Mutating a nanobody against YtxJ

The target was the bacillithiol system redox-active protein YtxJ from unclassified Ignavibacteria, possibly a single domain of it.

Target sequence: MKELQKLKTLDEYNTFLNNQANHSDILLLKISSRCTISFVVQKIFELWFKGVDQETKLRCGIVDVVSAREISNQIAKDFSLKHESPQAIWLTKEKTVKWSESHHRITAEALQSCLTSR

Starting nanobody, numbered sequentially: QVQLVESGGGLVQAGGSLRLSCAASGFTSPQVMQWWYRQAPGKEREWVAAIMVEGGPTWYADSVKGRFTISRDNAKNTVYLQMNSLKPEDTAVYYCNVVTLDPERGYQQYWGQGTQVTVSA

The two are predicted to dock like this:
Amino acid sequence: MKELQKLKTLDEYNTFLNNQANHSDILLLKISSRCTISFVVQKIFELWFKGVDQETKLRCGIVDVVSAREISNQIAKDFSLKHESPQAIWLTKEKTVKWSESHHRITAEALQSCLTSR
Amino acid sequence: QVQLVESGGGLVQAGGSLRLSCAASGFTSPQVMQWWYRQAPGKEREWVAAIMVEGGPTWYADSVKGRFTISRDNAKNTVYLQMNSLKPEDTAVYYCNVVTLDPERGYQQYWGQGTQVTVSA
Repeated sequence: MKELQKLKTLDEYNTFLNNQANHSDILLLKISSRCTISFVVQKIFELWFKGVDQETKLRCGIVDVVSAREISNQIAKDFSLKHESPQAIWLTKEKTVKWSESHHRITAEALQSCLTSR
Repeated sequence: QVQLVESGGGLVQAGGSLRLSCAASGFTSPQVMQWWYRQAPGKEREWVAAIMVEGGPTWYADSVKGRFTISRDNAKNTVYLQMNSLKPEDTAVYYCNVVTLDPERGYQQYWGQGTQVTVSA
């Protein structure tokens, strides 16, 4: 079952990350609400996500790096990744980084390739 | 060179309608999305409507849903904003924005110079 949630607080992020339901892959999408390009990436993601089969075991979390800086910082620490925005981070059900991309490389094609490549 | 030319702005009474146009030319990369933004005096620029060039999905800010319609004429490379039931709060400079996808540089955006819309009470 696919899920999408906007994460606003560190508690929400930690709860989201630690939820063991469905043993799902996790996609974290970091965006900036003050940037048109981030908004484009978010809309492309939302359209792609809408087309994902409902029974897919994927849980997606969206983080606004402007209003939720502490979550953005925690993600960089948790997964040893340089902070970027927009940034997409795909985690396995074991919470290891399967794929990450930033800015110019976050496309519907890239997201679909990650979903199907396992 | 890229050019975006907005037109169709003007003065209108509350309850009236206007249709804005944005003619685009000079692009060498595929256009992905087009937007209308607006900026009222003393306020930050805000998005109003967006359209995906392929397939035509549209999005609207809550403040304009049901009143404004974004559309595109692919043959003329022109995007429109039909604005109905106008309110004084819609008074602003309206800007066209185009996002392209360049294979090497990724997403790039371009802005028009804007067209004034004034809605009198």

All structures and binding changes described here are a model's predictions, not experimental observations.

1. The starting nanobody, the first reference, received G106P and Y107F in CDR3. G106 had grazed target H104, and Y107 had rested on target I37, V40, V41 and I44. Predicted affinity decreased. The mutant could not be placed reliably, so its contacts were unknown. Proline may have constrained the loop, or the tyrosine hydroxyl may have mattered.

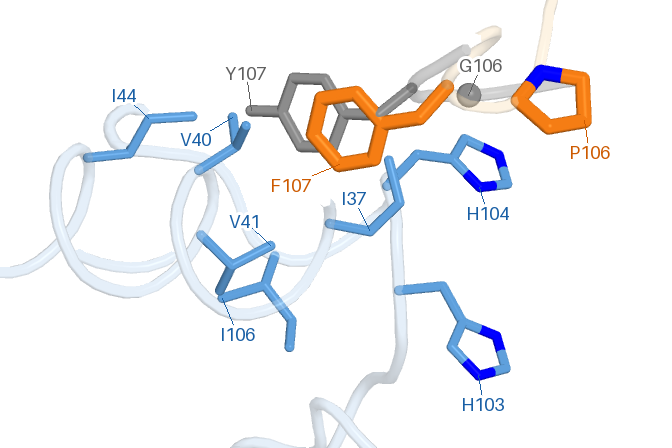
Y107F and G106P near target I37, V40, V41, I44 and H104, with old side chains gray, new ones orange and target residues blue. Only one of the repeated predictions is pictured each time, with dashes for its possible hydrogen bonds; the discussion ignores those that don't recur across predictions.

2. G106T was paired with Q109S, also in CDR3, where Q109 had packed against target T36 and hydrogen-bonded to it. The mutant was predicted to bind much more weakly and had no dependable pose. Serine may have been too short to reach T36, though threonine could also have disturbed the loop.

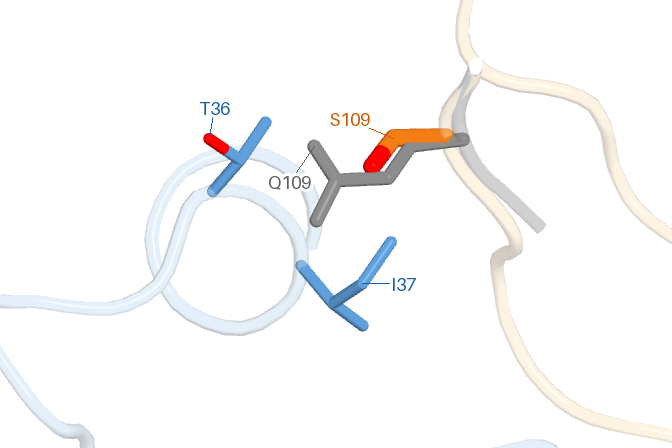
Q109S beside target T36 and I37, with the mutant overlaid on the reference pose.

3. M52V and W59Y both lay in CDR2. M52 had lightly touched target I44 and L47, while W59 had leaned on target K43 and L47. Predicted affinity decreased sharply. The binding geometry was uncertain, leaving no contacts to explain the loss.

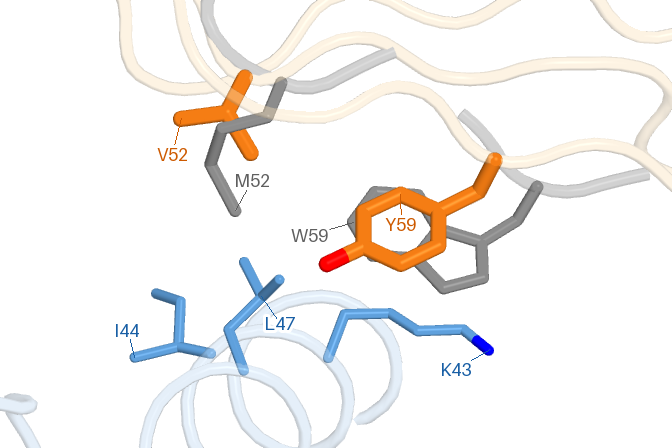
W59Y and M52V with target K43, I44 and L47.

4. W59D replaced the tryptophan on target K43 and L47, and L101K replaced a CDR3 leucine with no stable target contact. This mutant was predicted to bind far more tightly and became the reference. D59 formed salt bridges with target K43 and K50, despite the like charge of target E46 nearby, and K101 packed against target H104 and T107. Binder M33 traded target V40 for L47, binder W47 gained target K43, and binder Y37 lost its hydrogen bond to target T36. Pairing a carboxylate with the lysines plausibly helped, although K101 may have contributed too.

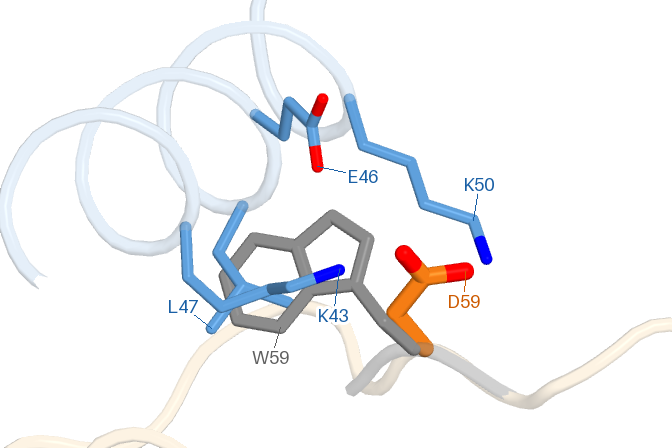
W59D among target K43, E46, L47 and K50, with the previous binder overlaid on the new pose.

5. Next came W35L in CDR1 and E104D in CDR3. W35 had contacted target V40 and K43, whereas E104 had no lasting contact. Predicted affinity increased, and both mutations joined W59D and L101K in the reference. Neither new residue touched the target steadily, but binder M33 and M52 now packed on target I44. Removing the bulky indole may have let these methionines settle against the helix, though the effect of E104D was not separated.

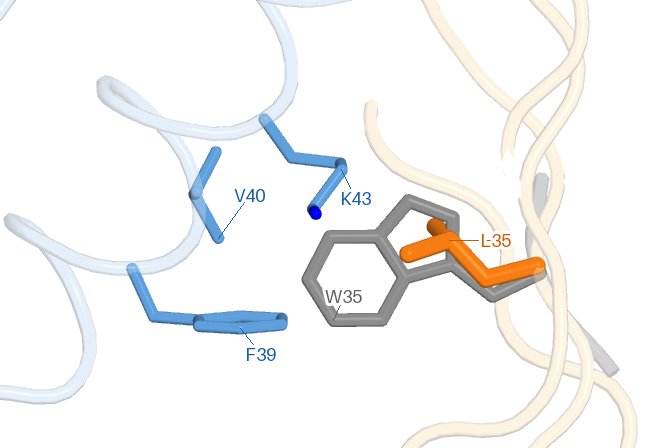
W35L near target F39, V40 and K43.

6. I51T in CDR2 was combined with G106L. The old residues had only brushed target L47 and H104, respectively. Predicted affinity was essentially unchanged, and the reference was kept. T51 stayed marginal, L106 packed on target H104, and binder M52 lost target I44. The gain and loss may have offset each other, and glycine was evidently not indispensable at 106.

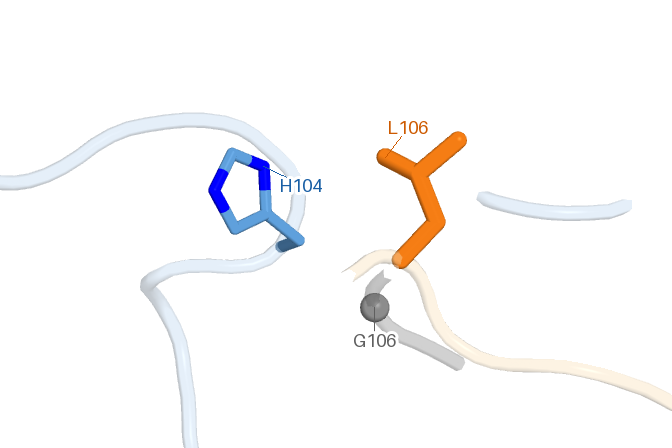
G106L beside target H104.

7. K101Q and Y107F were made together. K101 had packed on target H104. Y107 had covered target I37, V40, V41, I44 and H104 and hydrogen-bonded to the backbone of target I106. The pair was predicted to bind more weakly. Q101 made a hydrogen bond to the H104 backbone, while F107 kept the packing but lost the bond to I106. The missing hydroxyl was a likely cause, consistent with mutant 1, but losing the lysine could also have counted.

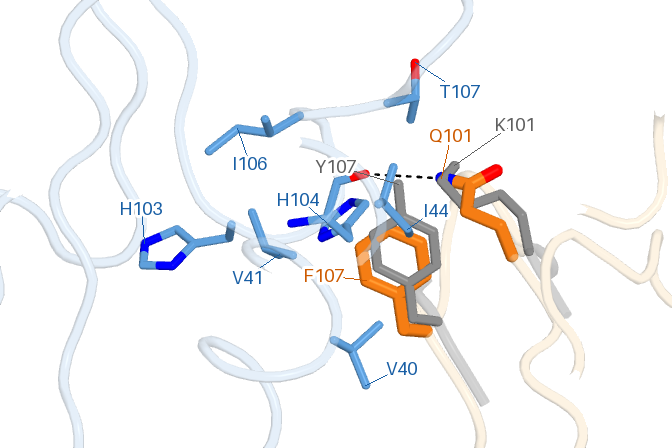
Y107F and K101Q with target V40, V41, I44, H104, I106 and T107.

8. M52Y and D59W put aromatic rings into CDR2. M52 had lain against target I44 and L47, and D59 had paired with target K43 and K50. A large decrease in affinity was predicted. The pose shifted, with Y52 touching only L47 and W59 only K43. Binder L35 gained target F39 and V40, while binder M33 left I44 and L47. The new packing apparently could not replace the salt bridges and methionine contacts.

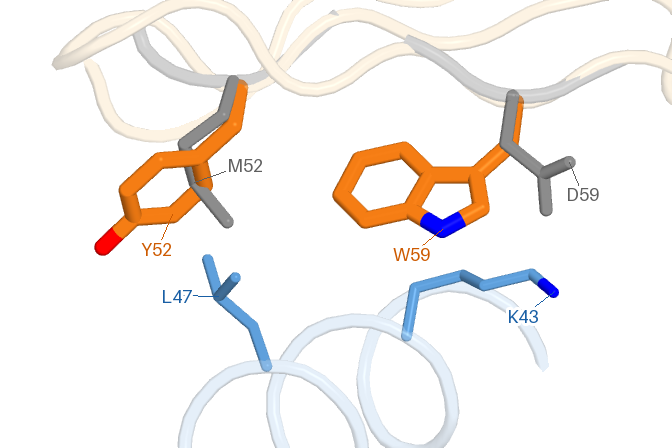
D59W and M52Y near target K43 and L47, with the reference overlaid on the new pose.

9. V99P and G106R altered CDR3, where V99 had sat on target V40 and G106 had skimmed target H104. The model predicted much weaker binding. P99 still touched V40, and R106 made only glancing contact with target I37 and H104. Binder A50, M52 and Q109 lost their packing on target K43, I44 and V40, respectively. Proline, which lacks a backbone NH, may have distorted the base of the loop, but arginine was not ruled out.

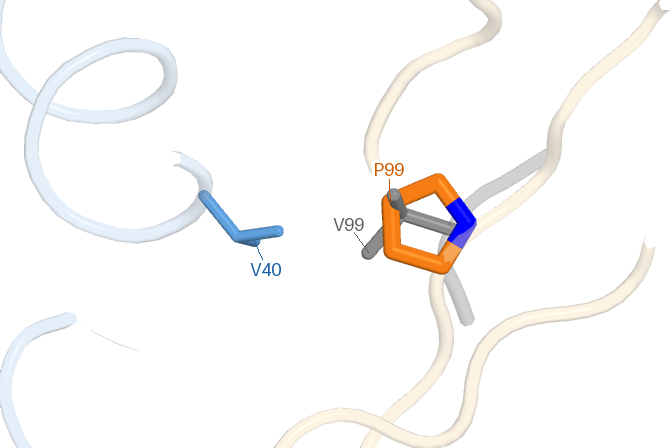
V99P beside target V40.

10. T58V and V99I were conservative in shape. T58, in CDR2, had hydrogen-bonded through its backbone to target K50, and V99 had contacted target V40. The mutant was predicted to bind about as tightly as the reference and was not adopted. Both contacts persisted, presumably because a backbone bond needs no particular side chain and isoleucine packs much like valine.

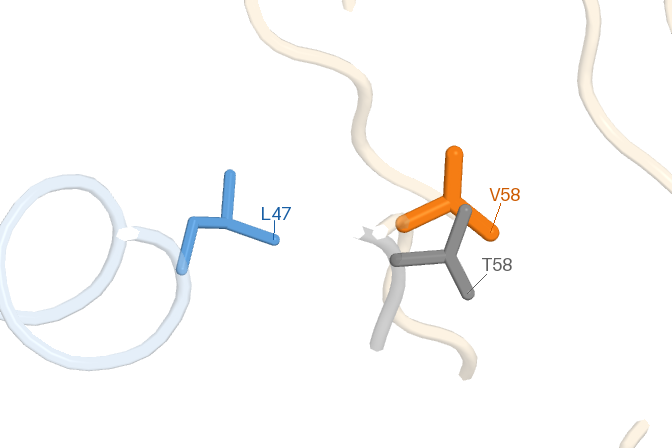
T58V with target L47.

11. G106Q accompanied Y107I. The glycine had been at the edge of target H104, and the tyrosine had spanned the hydrophobic patch of target I37, V40, V41 and I44. Predicted affinity decreased steeply. Both new residues packed on H104 alone, the bond to target I106 disappeared, and binder A50, M52 and K101 also lost contacts. Isoleucine probably lacked the reach and flat surface to cover the patch.

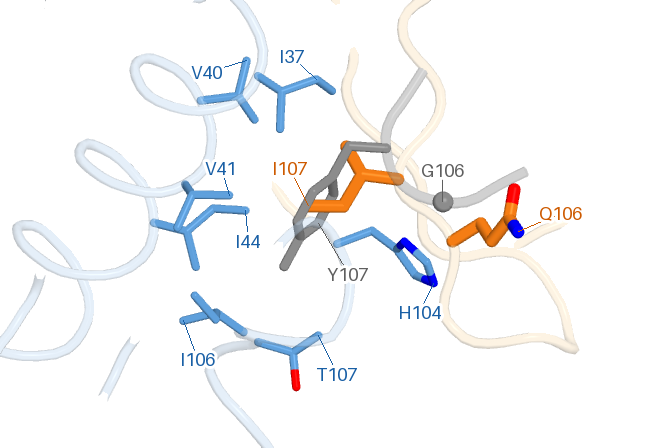
G106Q and Y107I with target I37, V40, V41, I44, H104, I106 and T107.

12. D59F exchanged the partner of target K43 and K50, and V99I again enlarged the residue on target V40. This combination was predicted to bind far more weakly. In a shifted pose, F59 lay on target K43 and L47, and I99 reached target T36 and I37 as well as V40. Binder M33 moved from target I44 and L47 to F39. Since V99I had been tolerated in mutant 10, replacing the aspartate was the likelier cause.

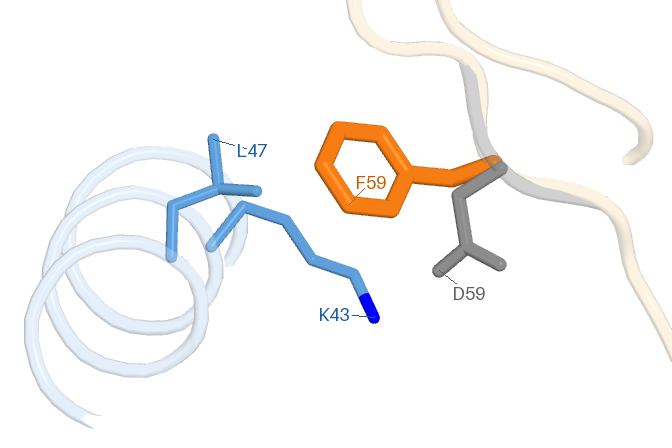
D59F near target K43 and L47, with the reference overlaid on the new pose.

13. D59E lengthened the acid between target K43 and K50, and V99P changed the valine against target V40. Predicted affinity decreased greatly, and no trustworthy pose emerged. Glutamate may have fitted the lysines poorly or approached target E46. However, V99P had also been present in mutant 9, so this was no clean test of side-chain length.

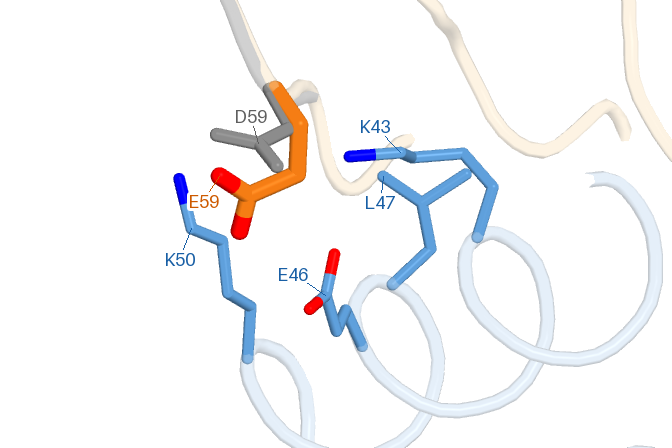
D59E among target K43, E46, L47 and K50, with the mutant overlaid on the reference pose.

14. D59W was combined with K101Y, replacing the residues that had bridged the target lysines and packed on target H104. Much weaker binding was predicted. Y101 packed on target H104 and T107 and hydrogen-bonded to the H104 backbone, while W59 lay on target K43 and L47. The pose moved and binder M33 again left target I44 and L47. As in mutants 8 and 12, this suggested that D59 held the nanobody in register along the helix.

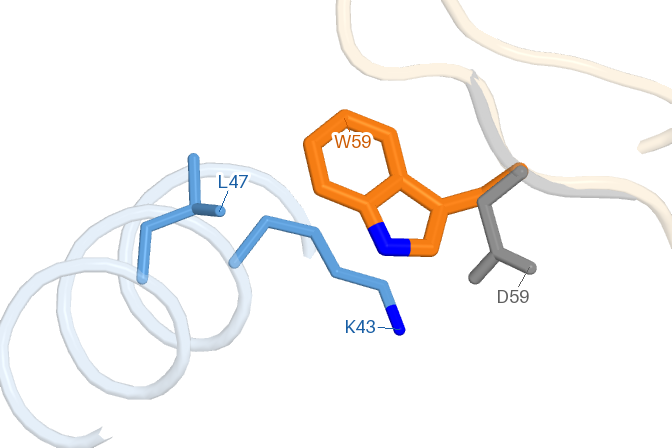
D59W near target K43 and L47, with the reference overlaid on the new pose.

15. M33I in CDR1 was paired with T58Y. M33 had touched target K43, I44 and L47, and the T58 backbone had bonded to target K50. Predicted affinity stayed about level, so the reference stood. I33 kept K43 and I44, and Y58 kept the backbone bond. Binder D59 lost its salt bridge to K43 and binder Y107 lost target V40, but binder Q109 gained a hydrogen bond to target T36 and packing on I37. These changes may have balanced out.

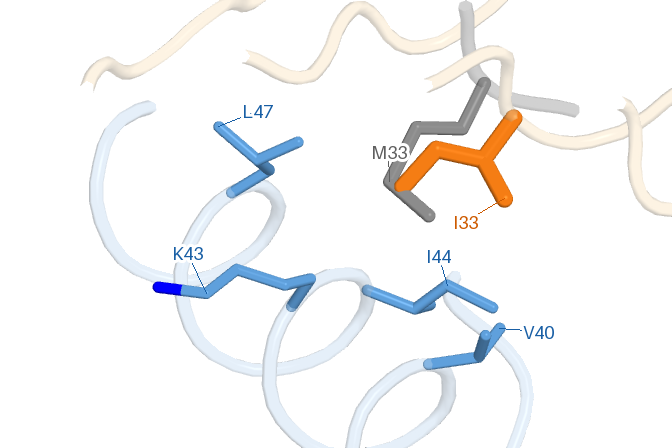
M33I with target V40, K43, I44 and L47.

16. V32F enlarged a CDR1 residue that had rested on target I44, and D59N neutralized the partner of target K43 and K50. The mutant was predicted to bind much more weakly, and its placement was unresolved. Asparagine resembles aspartate in size but cannot form salt bridges, which could explain the loss. Crowding by F32 was also possible.

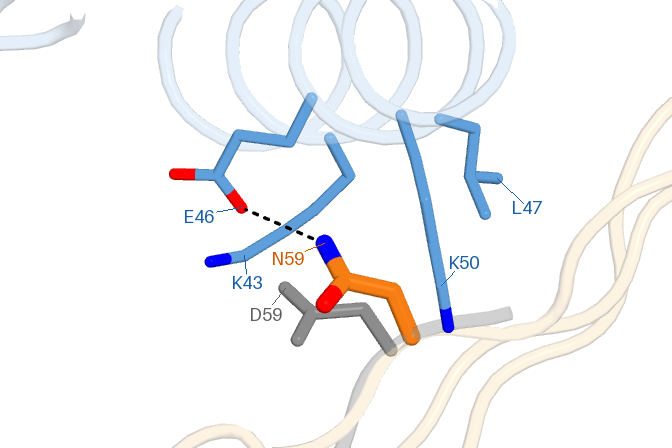
D59N among target K43, E46, L47 and K50.

17. T58V returned alongside Y107V. T58 had bonded to target K50 through its backbone, and Y107 had filled the patch from target I37 to I44. The predicted decrease in affinity was large, with no credible pose. T58V had been tolerated in mutant 10, so shrinking the tyrosine was probably responsible.

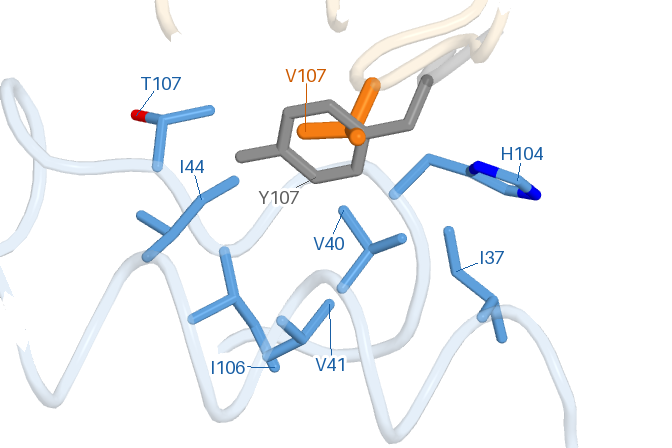
Y107V with target I37, V40, V41, I44, H104, I106 and T107.

18. M52V and Y107L shortened the methionine on target I44 and L47 and the tyrosine on the neighboring hydrophobic patch. Predicted affinity decreased substantially. V52 retained only target L47, and L107 only target I37, with no bond to target I106. Binder Q109 moved from target V40 to T36 and I37. Both mutations withdrew contact from I44, which probably contributed to the loss.

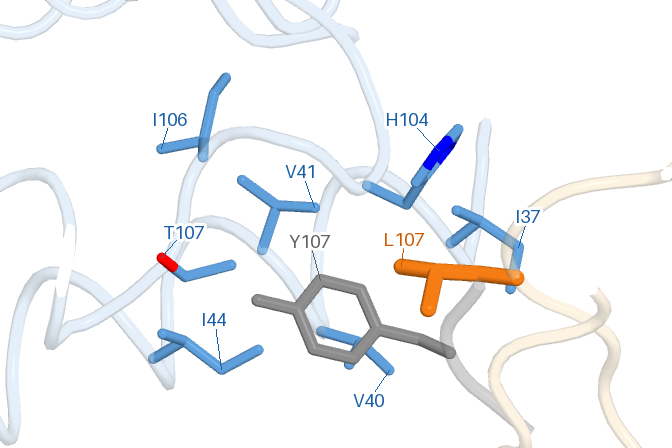
Y107L with target I37, V40, V41, I44, H104, I106 and T107.

The best design was mutant 5, carrying W35L, W59D, L101K and E104D. It had a confidently modelled interface and was predicted to bind far more tightly than the starting nanobody.

Final sequence: QVQLVESGGGLVQAGGSLRLSCAASGFTSPQVMQLWYRQAPGKEREWVAAIMVEGGPTDYADSVKGRFTISRDNAKNTVYLQMNSLKPEDTAVYYCNVVTKDPDRGYQQYWGQGTQVTVSA

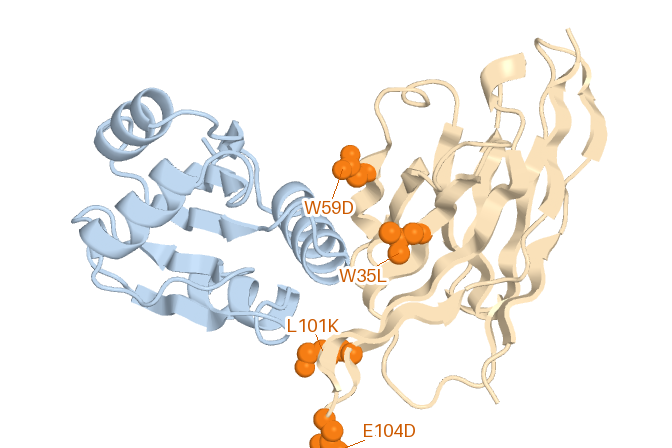
The whole final complex, with the target pale blue, the nanobody pale orange and side chains that differ from the start as orange spheres.

The predictions favored a binder that combined hydrophobic cover of the target helix with an acid near its lysines. Binder position 107 did best as tyrosine, whose ring covered target I37, V40, V41, I44 and H104 while it hydrogen-bonded to the I106 backbone. Binder position 59 did best as aspartate, facing target K43 and K50. Around these, the model favored moderate hydrophobic side chains on the binder: V32 and M52 on target I44, methionine or isoleucine at 33, and valine or isoleucine at 99 on target V40. Framework W47 covered target F39 and K43, and K101 met target H104. Binder L35 and D104 were favored as a pair, while position 58 worked through its backbone and accepted varied side chains.

The predictions argued most consistently against aliphatic residues at binder position 107 and aromatic ones at 59. Phenylalanine at 107, asparagine or glutamate at 59, proline at 99, and valine or tyrosine at 52 also appeared only in mutants predicted to bind more weakly, although each was tested alongside another mutation.